# Antibody recognition of a helical surface on an anti-sigma factor antagonist

A surface that mixes exposed hydrocarbon with charge poses a double problem: a binder must cover the nonpolar groups while finding partners for the polar ones it shields from water. The anti-sigma factor antagonist from Micromonosporaceae presents such a surface, here to an antibody Fv. All structures are computed, and every change in binding reflects how a predictive model judges the interface, with nothing measured.

Target sequence: MTLSITTSTLADGAVEVSPRGEIDVENAYEIREAVATQLSSGSPVRIELNMRHVTFIDSVGISALVAAFQLAGVSGVKLVVTRPSRFAHRQLWVTGLLGLFGNPQPFDEETVTA

Starting Fv: VH: QVQLVQSGAEVKKPGASVKVSCKASGYTFTHNLMHWVRQAPGQGLEWMGYILIGGGFTKYHQNFKDRVTMTRDTSISTAYMELSRLRSDDTAVYYCARWSGSRSGEAGLDYWGQGTTVTVSS VL: DIVMSQSPSSLSASVGDRVTITCKSSQSLDDYDFDDAYLAWYQQKPGKSPKLLIYWGSYRASGVPDRFSGSGSGTDFTLTISSLQPEDFATYYCQQFFETITFGQGTKLEIK

This is the structural model for those sequences.
């Protein structure tokens, strides 16, 4: 299973980093490196980690999110999670890390009227 | 065949420290959180905290945060819990317990060590 | 901490009986969309480690017999054993994982 990461600049000068797929020991470092690249190549007003498409994350993956948060903090940049999938939100909830990442609300793609 | 095998019973004096080990086998050690739970004689279960095995991040219950240290050594698939400044009311069975991280969406402490009895004599 | 209160503290029952144990939390344990609750149940036999029975309020863990079921939502949860067997003689704990972890005080089930 692979992880892909896309990055875009938002209108207000924030950078959105969007992982898609599974985050585990084989690829968790890519999250921290994507954040490090954005911090070194610019001065983002904040970093938004959009976890809408994260389908799996283990303790290595969560540790990588914490490391990315700490790295941004060294540069004075706030890192928050946005629009987490229900799965990603539950993983941040059970570890007690929702508050660290800005108390994101879960994104549910199945929100439709009957 | 997930197994968590803990170190043997300990007898300590007040003021000492104890370090309990928990060796994991039968799964990829870094995929899961490891929790520590204790049980005083005749009492219920008391959560102490957890460690994210992958990166070593810890979260401790407020009652223990000043005295507990949770670590791991991924090269030997072993988690550790050290409790310092022991007192007689720290006498308990100490358990390591794996938090499920299954793709099946399970949630809970799905495998427990056999427990380590720590006795603190006054 | 979220307080978990179990009742009864103990009970005696016969093989074949239907047994119900309740657990009440000091705040709602419902997930965002109310499908699941941040609640688990454990069985502990004398001298042994706890064993996970039920997670997300109502799902049986692997290898748990069909006679065990969990139900409830909000602050009120129930573990039911539909036909008590001799090996079900144990103490049962509920556990919340909505915010950190708190266990109920336990319910001791004795076979008459």
């Amino acid at each position: 299973m692979t992880l892909s990461i896309t990055t875009s600049t938002l209108a207000d000068g924030a950078v959105e980093v969007s992982p898609r797929g599974e985050i585990d020991v084989e690829n968790a470092y890519e999250i921290r490196e994507a954040v490090a690249t954005q911090l070194s190549s610019g001065s983002p007003v904040r970093i938004e980690l959009n976890m809408r498409h994260v389908t799996f994350i283990d303790s290595v993956g969560i540790s990588a999110l914490v490391a990315a948060f700490q790295l941004a903090g060294v540069s004075g940049v706030k890192l928050v999670v946005t629009r987490p999938s229900r799965f990603a939100h539950r993983q941040l909830w059970v570890t007690g890390l929702l508050g660290l990442f800005g108390n994101p609300q879960p994104f549910d793609e199945e929100t439709v009227t009957a | 065949q997930v197994q968590l095998v803990q170190s043997g019973a300990e007898v300590k004096k007040p003021g000492a420290s104890v370090k309990v080990s928990c060796k994991a086998s039968g799964y990829t050690f870094t995929h899961n959180l490891m929790h520590w739970v204790r049980q005083a004689p005749g009492q219920g279960l008391e959560w102490m905290g957890y460690i994210l095995i992958g990166g070593g991040f810890t979260k401790y219950h407020q009652n223990f945060k000043d005295r507990v240290t949770m670590t791991r050594d991924t090269s030997i698939s072993t988690a550790y819990m050290e409790l310092s400044r022991l007192r007689s009311d720290d006498t308990a069975v100490y358990y390591c317990a794996r938090w499920s991280g299954s793709r099946s969406g399970e949630a809970g402490l799905d495998y427990w060590g056999q427990g380590t009895t720590v006795t603190v004599s006054s | 901490d979220i307080v978990m209160s179990q009742s009864p503290s103990s009970l005696s029952a016969s093989v074949g009986d239907r047994v119900t144990i309740t657990c009440k939390s000091s705040q709602s344990l419902d997930d965002y969309d109310f499908d699941d609750a941040y609640l688990a149940w454990y069985q502990q036999k004398p001298g042994k480690s706890p064993k996970l029975l039920i997670y997300w309020g109502s799902y049986r863990a692997s290898g748990v017999p069909d006679r065990f079921s969990g139900s409830g939502s909000g602050t009120d949860f129930t573990l039911t054993i539909s036909s008590l067997q001799p090996e079900d003689f144990a103490t049962y704990y509920c556990q919340q994982f909505f915010e950190t972890i708190t266990f109920g005080q336990g319910t001791k089930l004795e076979i008459k």

Numbering runs sequentially along each chain. Antibody residues are marked heavy or light, and unmarked residues belong to the target. Each step is compared with the parent sequence, the best design up to that point.

## The surface around Trp93, Val94 and Thr95

Step 1 combines heavy Y50H in CDR-H2 with light F98M in CDR-L3, and ranks far worse. In the parent sequence, heavy Tyr50 lies against Thr95 and hydrogen-bonds to its backbone, while light Phe98 meets Trp93 through packing and a backbone hydrogen bond. The shorter histidine may fail to reach its partner, but the variant yields no reliable pose, and neither mutation can be blamed individually.

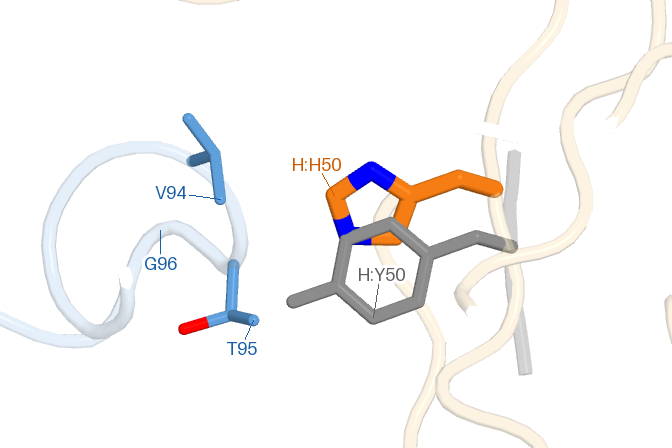
Heavy Y50H is shown near Val94, Thr95 and Gly96, with the old side chain gray, the new one orange and target residues blue. These views use one predicted model apiece and draw its polar contacts as dashes; some don't hold up in repeat predictions, and the text doesn't count them.

Step 2 pairs heavy N32L in CDR-H1 with light D33Y in CDR-L1, and ranks about the same. Heavy Leu32 makes a backbone hydrogen bond to Ser59, which the asparagine only grazes. Light Tyr33 trades the aspartate's salt bridge with Arg86 for packing against His89, Pro106 and Glu109. Gains and losses may cancel, and neither mutation is kept.

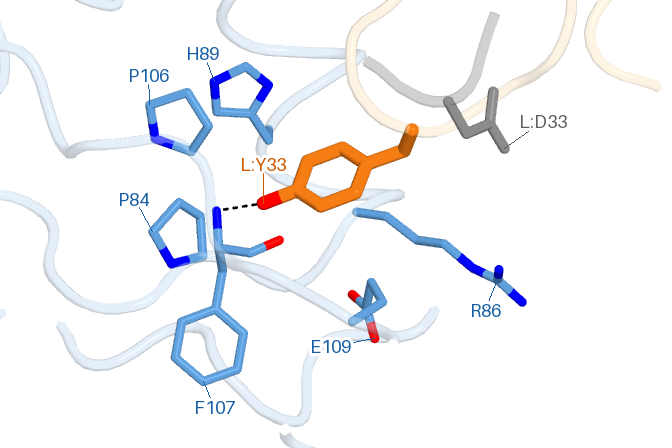
Light D33Y is shown near Arg86, His89, Pro106 and Glu109, with the old binder superimposed on the new pose.

Step 3, light F98G, is predicted to bind far better and is carried forward. Glycine gives up the packing and hydrogen bond with Trp93, but neighbouring light Phe97 now bonds to that residue through its own backbone. Light Tyr32 and light Tyr38 gain contact with Arg86 and Arg90 respectively, although a salt bridge to Arg90 is among the losses. Removing a bulky side chain plausibly lets the light chain settle more favorably.

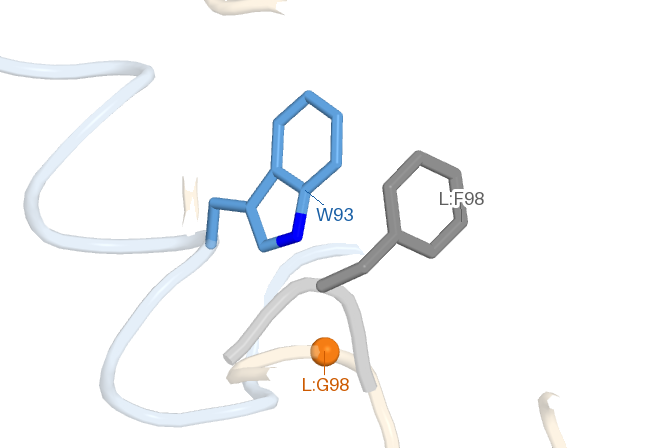
Light F98G is shown beside Trp93.

In step 4, light F97S ranks far lower and is discarded. Serine hydrogen-bonds to the Val94 backbone, but the phenylalanine's packing on Val94 and its backbone bond to Trp93 both disappear. Contacts gained in CDR-H1 do not compensate, which suggests that nonpolar cover for this valine is worth more than a new polar bond.

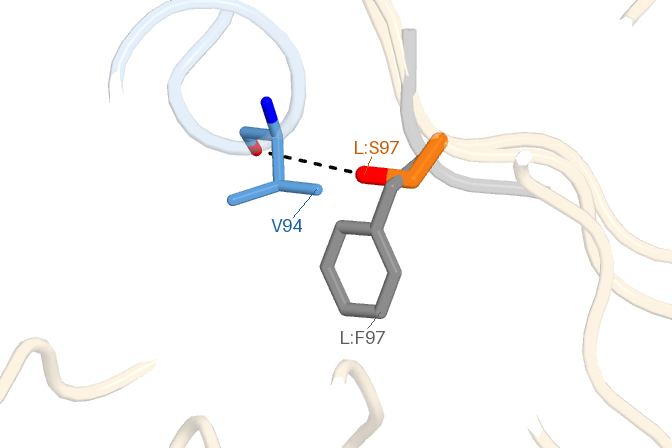
Light F97S is shown beside Val94.

Heavy L33F, in step 5, outperforms the parent sequence in silico and is retained. At this CDR-H1 position leucine only brushes Thr95, whereas phenylalanine rests against it, probably filling space beside the threonine's methyl group. Elsewhere, CDR-H2 gains contacts with Val66 and Leu100, and light Asp36 recovers its salt bridge with Arg90.

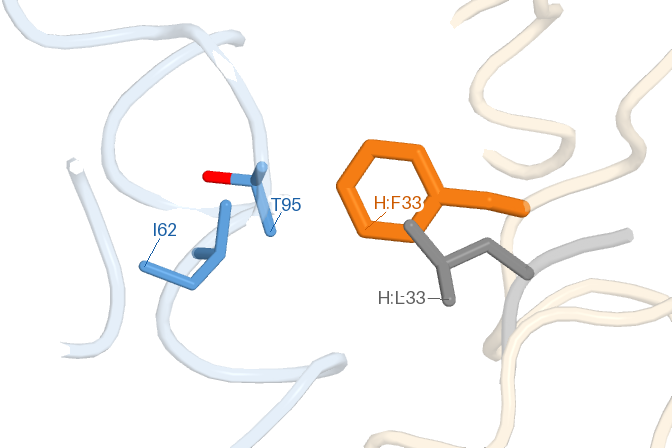
Heavy L33F is shown with Ile62 and Thr95.

## The Val66 patch, CDR-H3 and the Arg86 edge

Step 6 introduces heavy H31L and heavy F57W, which together rank worse and are dropped. Heavy Leu31 keeps the histidine's contact with Val60, adding Val25 and a backbone bond to Ser59. In CDR-H2, heavy Trp57 retains the Val66, Leu97 and Leu100 patch and also reaches Gln70. Meanwhile heavy Trp99 loses Thr95, and light Glu99 loses its bond to the Leu98 backbone. These losses may outweigh the local gains, though the responsible mutation is unknown.

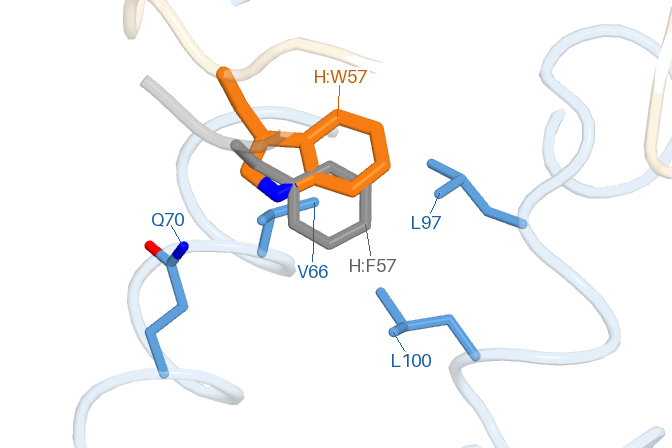
Heavy F57W is shown among Val66, Gln70, Leu97 and Leu100.

Step 7, heavy G101L in CDR-H3, leaves the ranking essentially unchanged. Glycine offers a backbone hydrogen bond to Ser59, while leucine instead lies against Gln91. With contacts both gained and lost elsewhere, the exchange appears even, and the parent sequence stands.

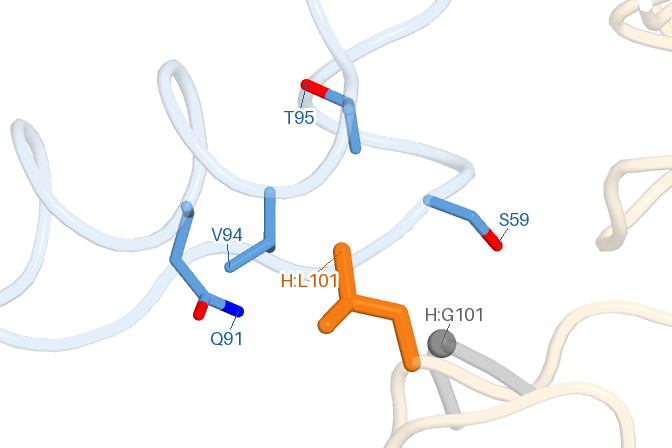
Heavy G101L is shown with Ser59, Gln91, Val94 and Thr95.

Heavy W99F, in step 8, ranks level with the parent sequence and is not adopted. Tryptophan at this CDR-H3 position touches Val94 and Thr95, and phenylalanine keeps only Val94. The smaller ring seems sufficient to cover the valine.

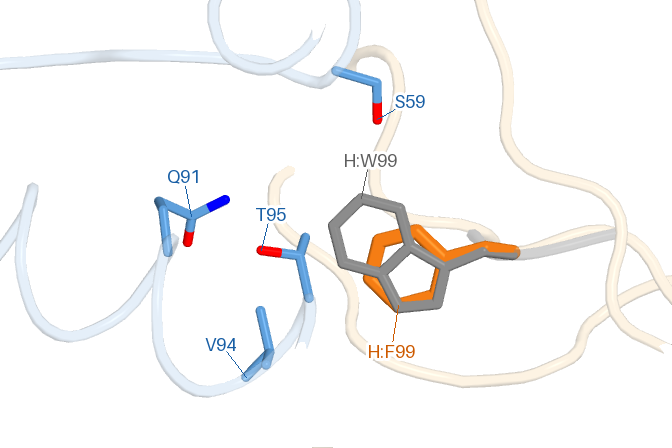
Heavy W99F is shown with Ser59, Gln91, Val94 and Thr95.

With light Y32F in step 9, predicted binding is about the same, so the parent sequence remains. The CDR-L1 tyrosine rests against Arg86, and without its hydroxyl the ring scarcely meets that residue. This contact therefore appears to contribute little.

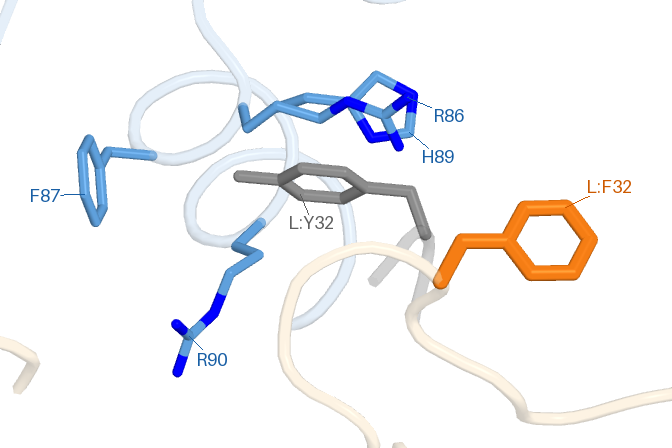
Light Y32F is shown near Arg86, Phe87, His89 and Arg90.

Step 10 joins heavy Y50A to heavy F57H and underperforms severely in silico, so both are rejected. Alanine lacks the hydroxyl that bonds to the Thr95 backbone, and histidine is a more polar partner than phenylalanine for Val66, Leu97 and Leu100. Either could be costly, but the complex is too uncertain to assign new contacts. Both this step and step 1 replace heavy Tyr50, hinting at its importance without isolating it.

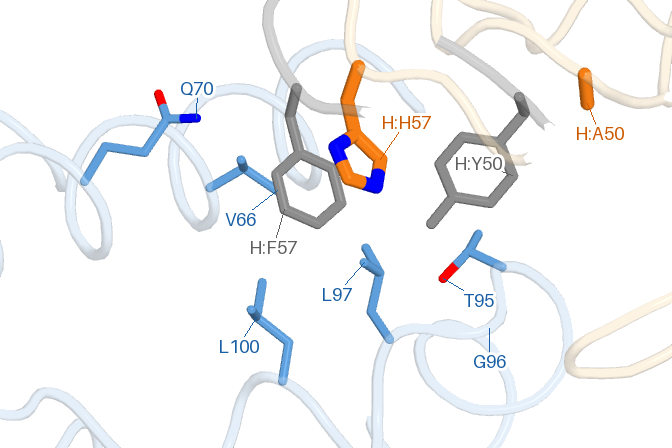
Heavy F57H and heavy Y50A are shown with Val66, Thr95, Gly96, Leu97 and Leu100.

Step 11 combines heavy G55V with heavy G101L, ranks higher and becomes the parent sequence. In CDR-H2, heavy Val55 reaches Val66 and Ala67, where glycine only skims Ser63. Heavy Leu101 keeps the backbone bond to Ser59, adds one between the two main chains, and contacts Gln91 and Val94. Because heavy G101L alone is neutral in the same background, the gain probably depends on the valine extending the nonpolar contact, by itself or in concert with the leucine.

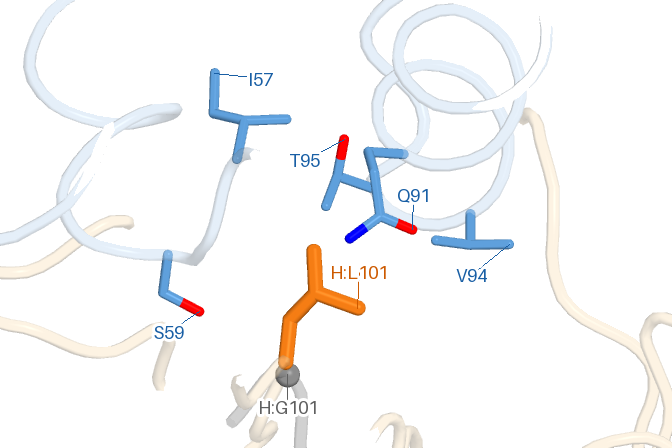
Heavy G101L is shown among Ile57, Ser59, Gln91, Val94 and Thr95.

## The central aromatic residues and the CDR-L1 rim

In step 12, heavy F33R is predicted to bind far worse and is set aside. Phenylalanine contacts Ile62 and Thr95, while arginine retains only Thr95. Val94 also loses contact with heavy Trp99 and light Trp56. A charge without an acidic partner is probably hard to accommodate in this largely nonpolar centre.

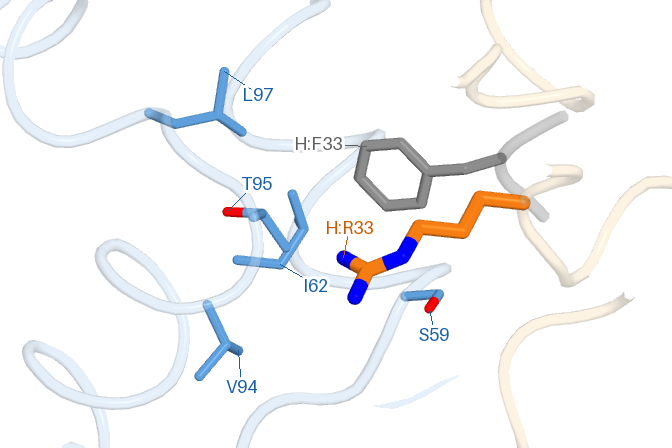
Heavy F33R is shown with Ser59, Ile62, Val94, Thr95 and Leu97.

Heavy W99F and light Y32S, in step 13, rank better and are both kept. Heavy Phe99 preserves the contact with Val94. Light Ser32 has no persistent partner, whereas the tyrosine touches Arg86, His89 and Pro106. Nearby, light Phe34 gains Phe87 and light Tyr38 gains Arg90, perhaps because the loop has more room. The neutral result of step 8 points toward the serine, but the background differs, so credit remains with the pair.

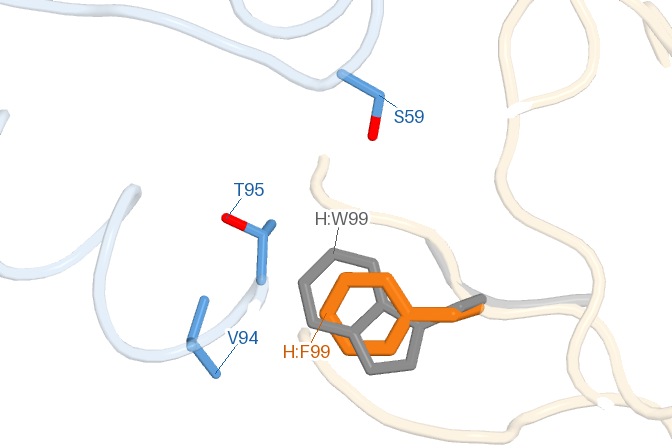
Heavy W99F is shown beside Ser59, Val94 and Thr95.

Step 14, heavy H31W with light D36W, ranks about equal and is not carried forward. Heavy Trp31 keeps Val60 and adds Val25 and a backbone bond to Ser59. Light Trp36 lies against Arg90 in place of the aspartate's salt bridge, and light Asp31 loses its bridge to the same arginine. Added packing may simply offset lost charge pairing.

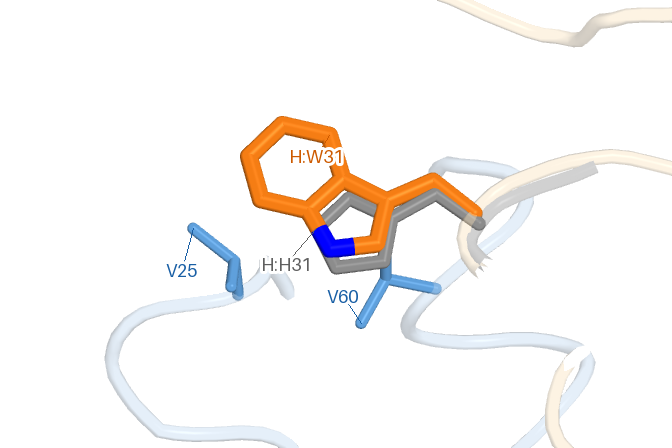
Heavy H31W is shown with Val25 and Val60.

## The interface as a whole

The best design is that of step 13, which is predicted to bind far better than the start. It carries heavy L33F, G55V, W99F and G101L, together with light Y32S and F98G.

Final Fv: VH: QVQLVQSGAEVKKPGASVKVSCKASGYTFTHNFMHWVRQAPGQGLEWMGYILIGVGFTKYHQNFKDRVTMTRDTSISTAYMELSRLRSDDTAVYYCARFSLSRSGEAGLDYWGQGTTVTVSS VL: DIVMSQSPSSLSASVGDRVTITCKSSQSLDDSDFDDAYLAWYQQKPGKSPKLLIYWGSYRASGVPDRFSGSGSGTDFTLTISSLQPEDFATYYCQQFGETITFGQGTKLEIK

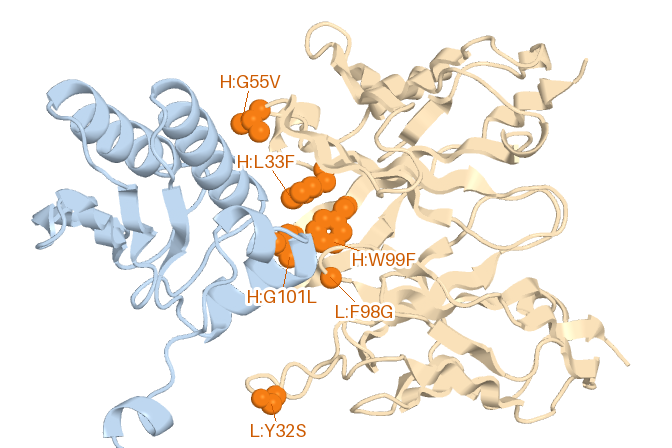
The final complex is shown with the target pale blue, the binder pale orange and side chains that differ from the start as orange spheres.

The predictions favor a nonpolar centre over Val94 and Thr95, with phenylalanine at heavy 33 and light 97 and an aromatic ring at heavy 99, beside which heavy Leu101 fits. Heavy Leu52, heavy Val55 and heavy Phe57 extend this cover around Val66, while heavy Tyr50 supplies a hydroxyl to the Thr95 backbone. In the confidently modelled final complex, complementary charges line the rim: light-chain aspartates 31, 33 and 36 face Arg86 and Arg90, and heavy Arg103 faces Glu22 and Asp24, although none is tested alone.

The predictions also favor glycine at light 98 and, less certainly, a small residue at light 32. They disfavor arginine at heavy 33, serine at light 97 and the combinations that remove heavy Tyr50. Variants with larger aromatic rings at the periphery rank no higher, so added contact alone is a poor guide to predicted binding at this site.